An asparagine on a helix of the target, bacteriohemerythrin from Clostridium, lies where two loops of the starting nanobody meet, and both hydrogen-bond to it through their backbones.

Target sequence: MFNWKEEYSVGVKAIDNQHKELFNLGNMIYNKIKSNNKDKMEDVKLIIKRLHEYTIYHFEYEESLMEKYNYRDYFQHQNSHKDFIDALDNMEDLDMLINQDKALVDMLNFVLEWITKHILKEDMQYKEFFLNKITG

Starting nanobody: QVQLQESGGGLVQPGGSLRLSCAASGLIEHILSMSWYRQAPGKERELVATTYRLIDLTQYADSVKGRFTISRDNAKNTVSLQMNSLKPEDTAVYYCNLYGIYRFKPFDYWGQGTQVTVSS

Structure prediction before any mutation:
């Protein structure tokens, strides 16, 4: 469903692996939505919690590298990261939904689009900056 | 802000067809999904069909599967609902819905509705 593409690589192995894990968590949610399991909502909530925790870890890792090496657009990236977390928090009202499957697919659509755009637009800007500073 | 223009409702005999259309303008880059809902008199509004911008998935209410097809024209920002083999129970006001995220908050925009009547 959400396939990693070589064009998503930012040239830092640890960050690429973290981006891959974010796609994997999104795929896990998608697969649970498509299942006919009666308890799928409890599983989806657990995977969403993992997605949140992993996203925070990933952002902190990425920001620590930017700070360590004095990346010029550090605060711009930090703000983008905060914006994504705020959006996720605002979308996570799974208990109110008449249309739970639609709400979960909307969330996955948002996550996929945001991560892909963030990688291709913002994270790519640091690819050359980190290329000679971090061995992987 | 998003603006919606719905069209295509009307009166049709059982077994007939109608095509609903919904054109969107404004902040369309923030839209995640486009949907059709319907509301029959005395009933709650129900989801009929949804299409998504990035995810290759189309969802339908069980009552319309095989008879209705939702489609999207991204160049015109238009979502359509082809309704075939119409039944009296399909009679309702049909609403276009756009869902998205803007400035960290989810939003819904609704059309004013178009009446579909299937007279037996």
């Amino acid at each position: 469903m959400f396939n990693w593409k070589e064009e998503y690589s930012v040239g830092v192995k640890a960050i690429d692996n973290q981006h891959k894990e974010l796609f994997n968590l999104g795929n896990m949610i998608y697969n649970k939505i498509k299942s006919n399991n009666k308890d799928k909502m409890e599983d989806v909530k657990l995977i969403i919690k993992r997605l949140h925790e992993y996203t925070i870890y990933h952002f902190e890792y990425e920001e620590s590298l930017m700070e360590k090496y004095n990346y010029r657009d550090y605060f711009q990236h930090q703000n983008s990261h905060k914006d994504f977390i705020d959006a996720l928090d605002n979308m996570e009202d799974l208990d109110m939904l008449i249309n739970q499957d639609k709400a979960l697919v909307d969330m996955l659509n948002f996550v996929l689009e945001w991560i892909t755009k963030h990688i291709l637009k913002e994270d790519m800007q640091y690819k050359e900056f980190f290329l000679n500073k971090i061995t992987g | 802000q998003v603006q919606l223009q719905e069209s295509g409702g009307g009166l049709v005999q059982p077994g007939g067809s109608l095509r609903l259309s919904c054109a969107a303008s404004g902040l369309i880059e923030h839209i995640l999904s486009m949907s059709w809902y319907r509301q029959a008199p005395g009933k709650e509004r129900e989801l009929v069909a949804t299409t998504y911008r990035l995810i290759d998935l189309t969802q339908y209410a069980d009552s319309v599967k095989g008879r209705f097809t939702i489609s999207r024209d991204n160049a015109k920002n238009t979502v359509s609902l082809q309704m075939n083999s119409l039944k009296p129970e399909d009679t309702a006001v049909y609403y276009c819905n756009l869902y998205g995220i803007y400035r960290f908050k989810p939003f819904d925009y609704w059309g004013q509705g178009t009446q579909v009547t299937v007279s037996s």

All structures and changes in binding described here are computational predictions, not observations. Numbering is sequential along each chain and follows no antibody scheme.

That asparagine is the target's Asn109. Around it lie a hydrophobic patch (Phe2, Tyr30, Val105, Leu108), covered by the binder's CDR2 loop, and the charged Lys102, Asp106 and Glu113. CDR3 reaches across to the target's Asp83, Ala87, Asn90 and Met91. Each design makes substitutions in the reference, the best binder so far, initially the starting nanobody.

With valine in place of Leu57 in CDR2 and glutamine in place of Asn97 in CDR3, predicted binding is about the same. The shorter valine trades the target's Tyr30 and Val105 for Ile33, perhaps an even exchange, while position 97 still only grazes Lys102. The reference stays.

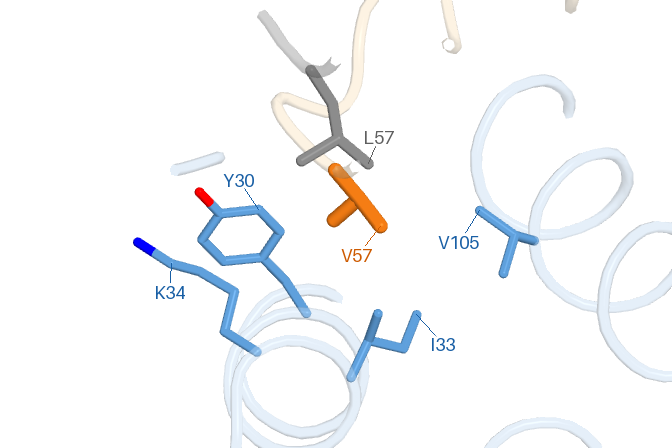
Valine in place of Leu57 near target Tyr30, Ile33 and Val105, with the old side chain gray, the new orange and target residues blue. Throughout, dashed lines are the polar contacts of just the one model drawn; the discussion ignores those that don't recur across predictions.

Proline in place of Leu32 in CDR1, with lysine in place of Tyr99 and tyrosine in place of Phe104 in CDR3, is predicted to bind worse. Lys99 forms salt bridges to the target's Asp95 and Asp106 but approaches its positive Lys102. CDR1 loses its hydrogen bonds to Asn109, Lys102 and Asp106, and position 104 moves to the target's Trp114 and Glu122. The new contacts apparently cannot repay those losses.

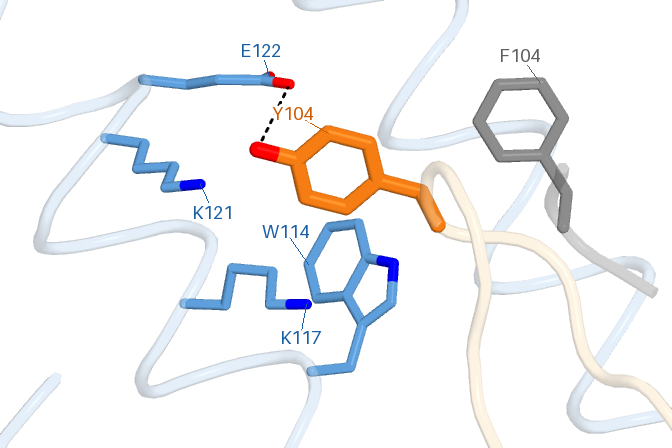
Tyrosine in place of Phe104 near target Trp114, Lys117 and Glu122, with the old binder laid onto the new pose.

A design with glycine in place of Asn97, proline in place of Tyr99 and valine in place of Ile101 is expected to be a much weaker binder. The model cannot place it reliably. Tyr99 normally rests on the target's Asp106, and Ile101 on its Met91 and Phe110; flexible glycine and restrictive proline may distort the loop presenting them.

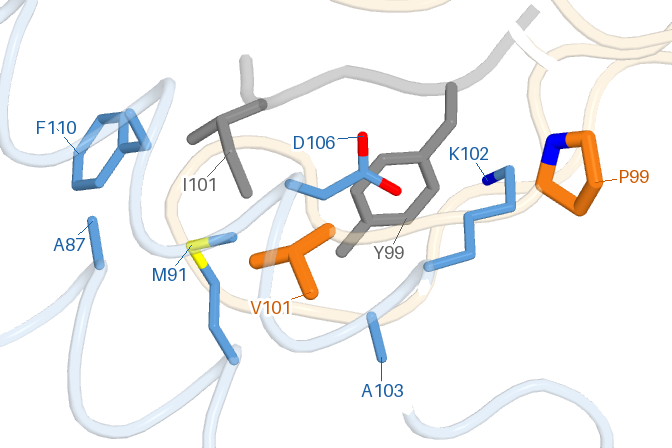
Valine in place of Ile101 and proline in place of Tyr99, laid onto the reference pose near target Met91, Asp106 and Phe110.

With phenylalanine in place of Tyr52 in CDR2, and glycine in place of Ile101 and aspartate in place of Pro106 in CDR3, the modelled interaction gets weaker. Phe52 adds contact with the target's Asp106, but the other two positions let go of its Met91, Phe110 and Asn90. Lost CDR3 packing is a plausible cause.

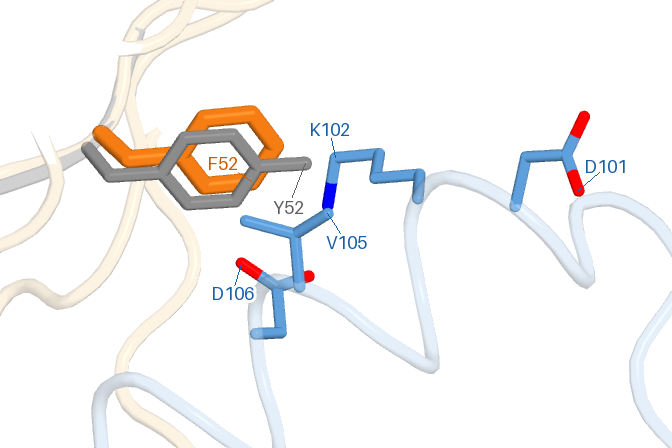
Phenylalanine in place of Tyr52 beside target Lys102, Val105 and Asp106.

Aspartate in place of Arg53 in CDR2 and histidine in place of Phe104 leave predicted binding essentially unchanged. A salt bridge with the target's Glu113 becomes a meeting of like charges, and His104 touches only its Asp83. These apparent losses do not explain the tie, though the binder's Leu54 does pick up the target's Leu112.

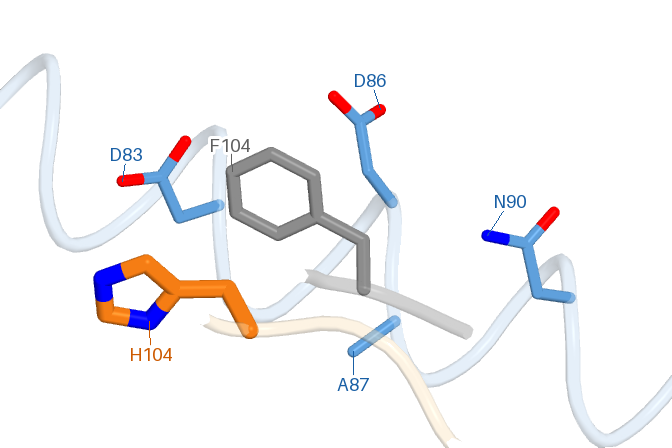
Histidine in place of Phe104 near target Asp83, Ala87 and Asn90.

Aspartate in place of Ser35 in CDR1, tyrosine in place of Arg53 and tryptophan in place of Ile55 make the nanobody far less likely to bind, by the model. No dependable arrangement emerges. Ile55 nestles among the target's Phe2, Tyr30, Leu108 and Asn109, where tryptophan may be too bulky, although either accompanying substitution could contribute.

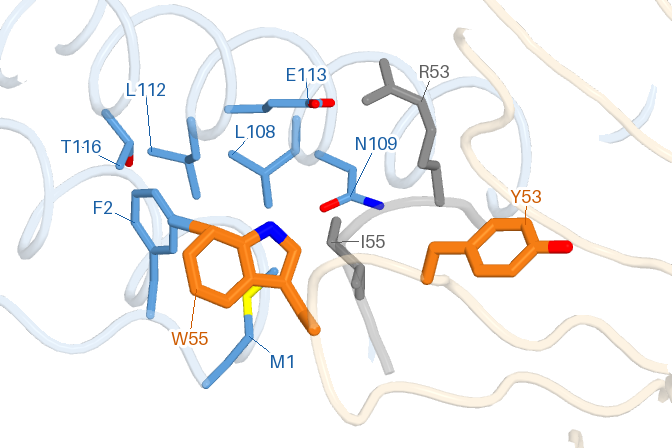
Tryptophan in place of Ile55 and tyrosine in place of Arg53 near target Phe2, Leu108 and Glu113.

The next design has alanine in place of Thr50, phenylalanine in place of Tyr52 and leucine in place of Tyr99, and is predicted to bind about as well. Each substitution removes a hydroxyl, yet packing against the target's Lys102, Val105 and Asp106 persists, suggesting that those hydroxyls contribute little. The starting nanobody remains the reference.

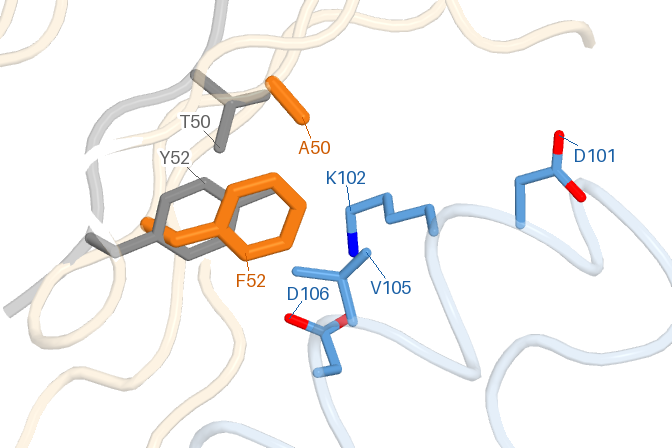
Phenylalanine in place of Tyr52 and alanine in place of Thr50 beside target Lys102, Val105 and Asp106.

With tryptophan in place of Tyr52, valine in place of Ile55 and tyrosine in place of Phe104, predicted binding is stronger. Tryptophan, with its broader ring and NH donor, keeps the target's Lys102 and Val105, reaches Asn109 and hydrogen-bonds to Asp106. Val55 preserves isoleucine's packing and adds a backbone hydrogen bond to Asn109, while Tyr104 loses the one to the target's Asn90. The contacts point to CDR2, though no substitution is isolated. All three enter the new reference.

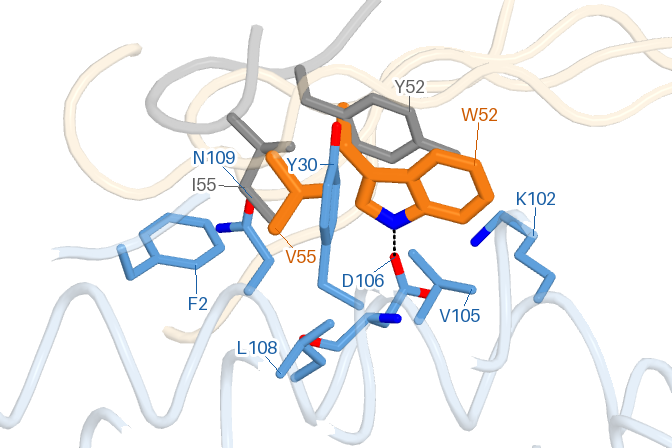
Valine in place of Ile55 and tryptophan in place of Tyr52 among target Tyr30, Val105, Asp106 and Asn109.

Tyrosine in place of Trp52 and isoleucine in place of Leu54 give a design predicted to bind worse than this reference. Tyr52 still touches the target's Asp106, but loses the hydrogen bond and the reach to Asn109. Ile54 exchanges packing on the target's Leu112 for Asn109. Either change could be responsible.

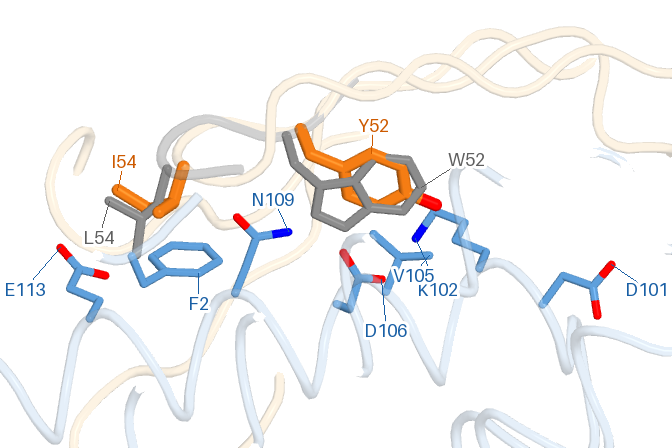
Tyrosine in place of Trp52 and isoleucine in place of Leu54 near target Asp106, Asn109 and Glu113.

With glutamine in place of Arg53 and aspartate in place of Tyr104, the modelled interaction gets much weaker. The binder docks differently, with Asp104 against the target's Ala14. Losing the salt bridge to the target's Glu113 while bringing negative charge toward its Asp83 and Asp86 may disfavor the original placement.

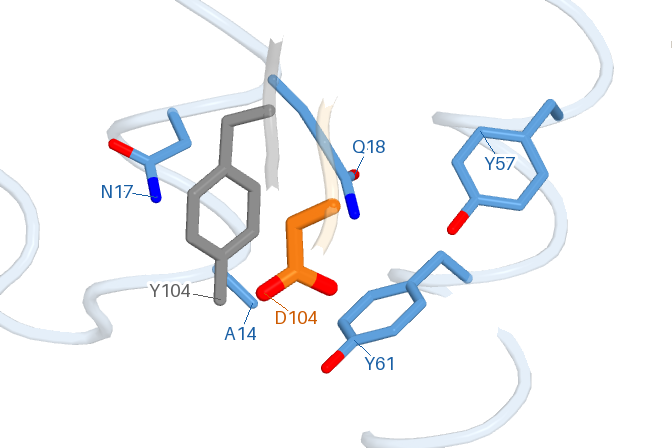
Aspartate in place of Tyr104 near target Ala14, Asn17 and Gln18, with the old binder laid onto the new pose.

A design carrying phenylalanine in place of His30 in CDR1, tyrosine in place of Trp52 and isoleucine in place of Leu54 is expected to be a weaker binder. Neither side chain at binder position 30 makes lasting contact, and position 52 again loses its hydrogen bond to the target's Asp106. Phenylalanine evidently does not rescue this CDR2 pair.

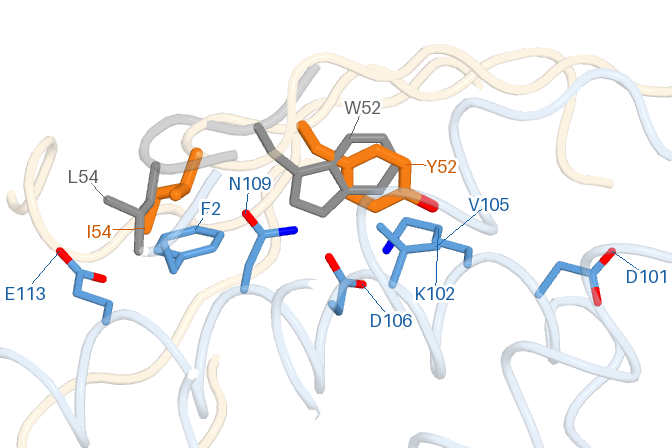
Tyrosine in place of Trp52 and isoleucine in place of Leu54 beside target Phe2, Asp106 and Asn109.

Methionine in place of Ile101 and asparagine in place of Tyr104 keep predicted binding level. Flexible Met101 additionally reaches the target's Ala87, and Asn104 hydrogen-bonds to its Asp83 and, through the backbone, Asn90. CDR2 meanwhile loses contacts with the target's Phe2 and Asp101, possibly cancelling the gains. Neither substitution is kept.

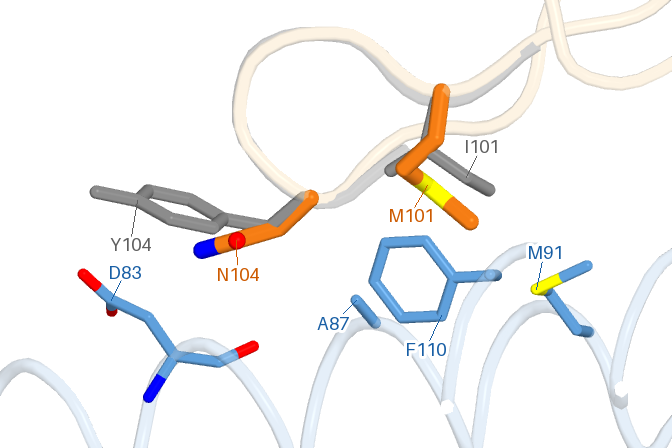
Asparagine in place of Tyr104 and methionine in place of Ile101 near target Asp83, Ala87, Met91 and Phe110.

With alanine in place of Leu54, leucine in place of Val55 and phenylalanine in place of Tyr104, the design is about as likely to bind, by the model. Positions 54 and 55 lose their backbone hydrogen bonds to the target's Asn109, and Arg53 loses its salt bridge. New backbone bonds, from Leu32 to the target's Asn109 and Leu55 to its Tyr30, may compensate. The reference stands.

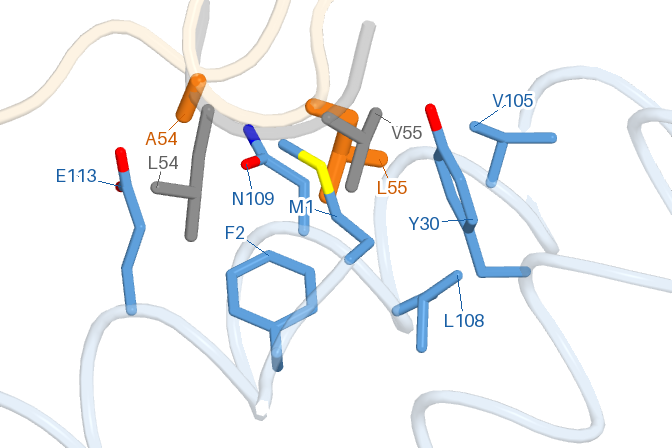
Leucine in place of Val55 and alanine in place of Leu54 near target Phe2, Tyr30 and Asn109.

Proline in place of Ser33 in CDR1 and aspartate in place of Tyr104 make predicted binding far weaker. The model finds no convincing complex. Proline lacks the hydrogen-bond donors of serine, which engages the target's Lys102 and Asp106, and aspartate would again face an acidic surface. Both could hurt.

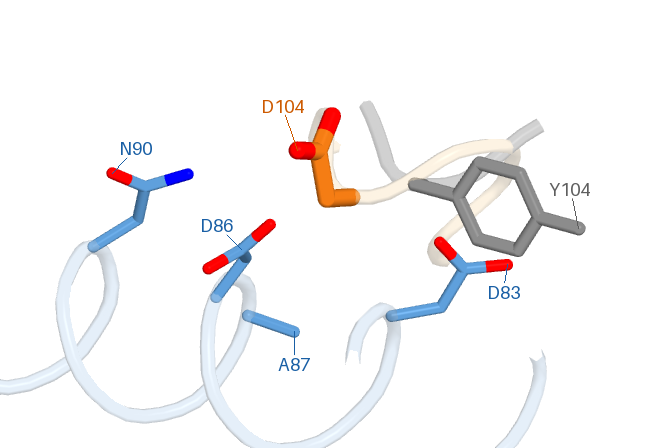
Aspartate in place of Tyr104 near target Asp83, Asp86 and Asn90.

Given tryptophan in place of Ser35 and isoleucine in place of Val55, the nanobody is predicted to bind much worse. Trp35 presses against the target's Lys102, which serine only brushes. Position 55 loses the target's Phe2 and its backbone bond to Asn109, while the binder's Leu54 leaves Phe2 and Leu112. The starting design accommodates Ile55, so crowding by Trp35 is a reasonable but unproven explanation.

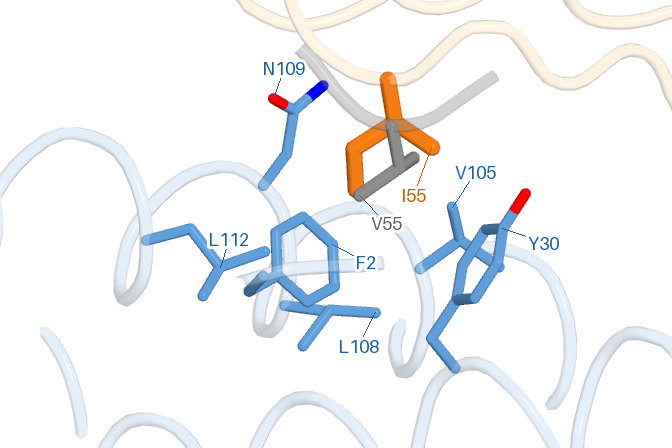
Isoleucine in place of Val55 among target Phe2, Tyr30, Leu108 and Asn109.

With isoleucine in place of Leu54 and glycine in place of Tyr104, the modelled interaction gets stronger. Ile54 gives up the target's Leu112 but packs against Asn109, keeping its backbone bond there. Gly104 trades ring packing on the target's Asp83 and Ala87 for a backbone hydrogen bond to Asn90, perhaps helped by glycine's flexibility. This becomes the reference. Ile54's presence here also suggests that the earlier designs containing it suffer mainly from losing Trp52.

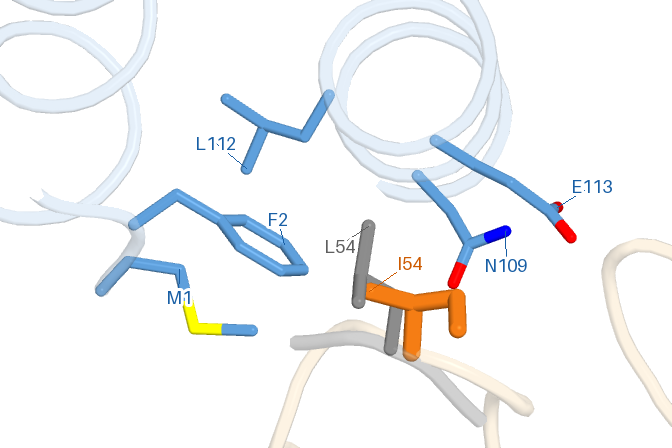
Isoleucine in place of Leu54 near target Phe2, Asn109, Leu112 and Glu113.

Glutamate in place of Ser33, valine in place of Ile54 and arginine in place of Leu57 leave the design far less likely to bind, by the model. Its placement is too uncertain to read contacts from. Glutamate may clash with or repel the target's Asp106, and arginine brings charge to where leucine covers its Tyr30 and Val105.

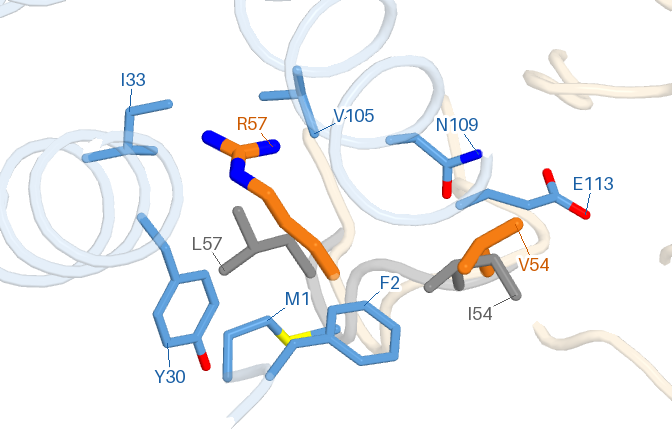
Valine in place of Ile54 and arginine in place of Leu57, laid onto the reference pose near target Phe2, Tyr30 and Val105.

With tyrosine in place of Trp52 and tyrosine in place of Phe107 in CDR3, predicted binding is much weaker. Position 107 has no persistent target contact either way, while position 52 loses its hydrogen bond to the target's Asp106 and its packing on Asn109. This again implicates the loss of tryptophan, although Tyr107 could act indirectly.

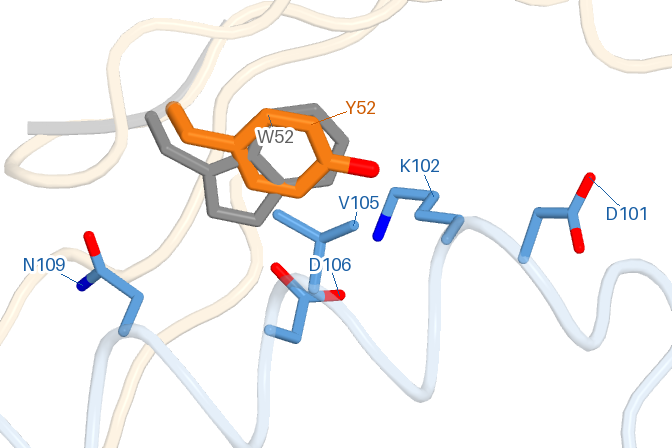
Tyrosine in place of Trp52 beside target Lys102, Val105, Asp106 and Asn109.

The best design overall carries tryptophan in place of Tyr52, isoleucine in place of Leu54, valine in place of Ile55 and glycine in place of Phe104. It is predicted to bind far better than the starting nanobody, with moderate confidence in the modelled interface.

Final sequence: QVQLQESGGGLVQPGGSLRLSCAASGLIEHILSMSWYRQAPGKERELVATTWRIVDLTQYADSVKGRFTISRDNAKNTVSLQMNSLKPEDTAVYYCNLYGIYRGKPFDYWGQGTQVTVSS

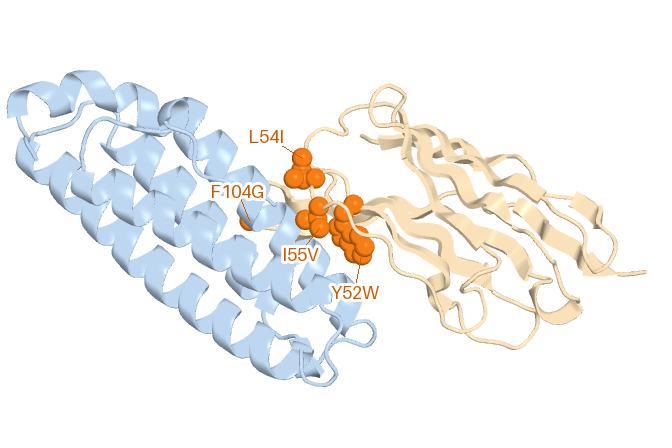
The whole final complex, with the target pale blue, the binder pale orange and side chains that differ from the start as orange spheres.

Against this target, the predictions favor a binder anchored through CDR2. They prefer tryptophan at 52, spanning the target's Lys102, Val105 and Asn109 and hydrogen-bonding to Asp106; every design that returns it to tyrosine is predicted to bind worse, though always alongside other substitutions. Modest aliphatic side chains at 54, 55 and 57 suit the hydrophobic patch, with the backbones of 54 and 55 bonding to Asn109.

In CDR1, the favored design keeps hydrophobic Leu32 on the target's Asn109 and Phe110, and small, polar Ser33 at its Lys102 and Asp106. In CDR3, it keeps a hydrophobic side chain at 101 against the target's Met91 and Phe110, with Gly104 and Pro106 at its Asn90. Position 104 tolerates varied neutral residues, and the binder's Arg53 salt bridge appears dispensable.

The warnings all come from combined substitutions, so they are tentative. The predictions disfavor aspartate at binder position 104, proline at 32, 33 or 99, charge at 33 or 57, and tryptophan's bulk at 35 or 55.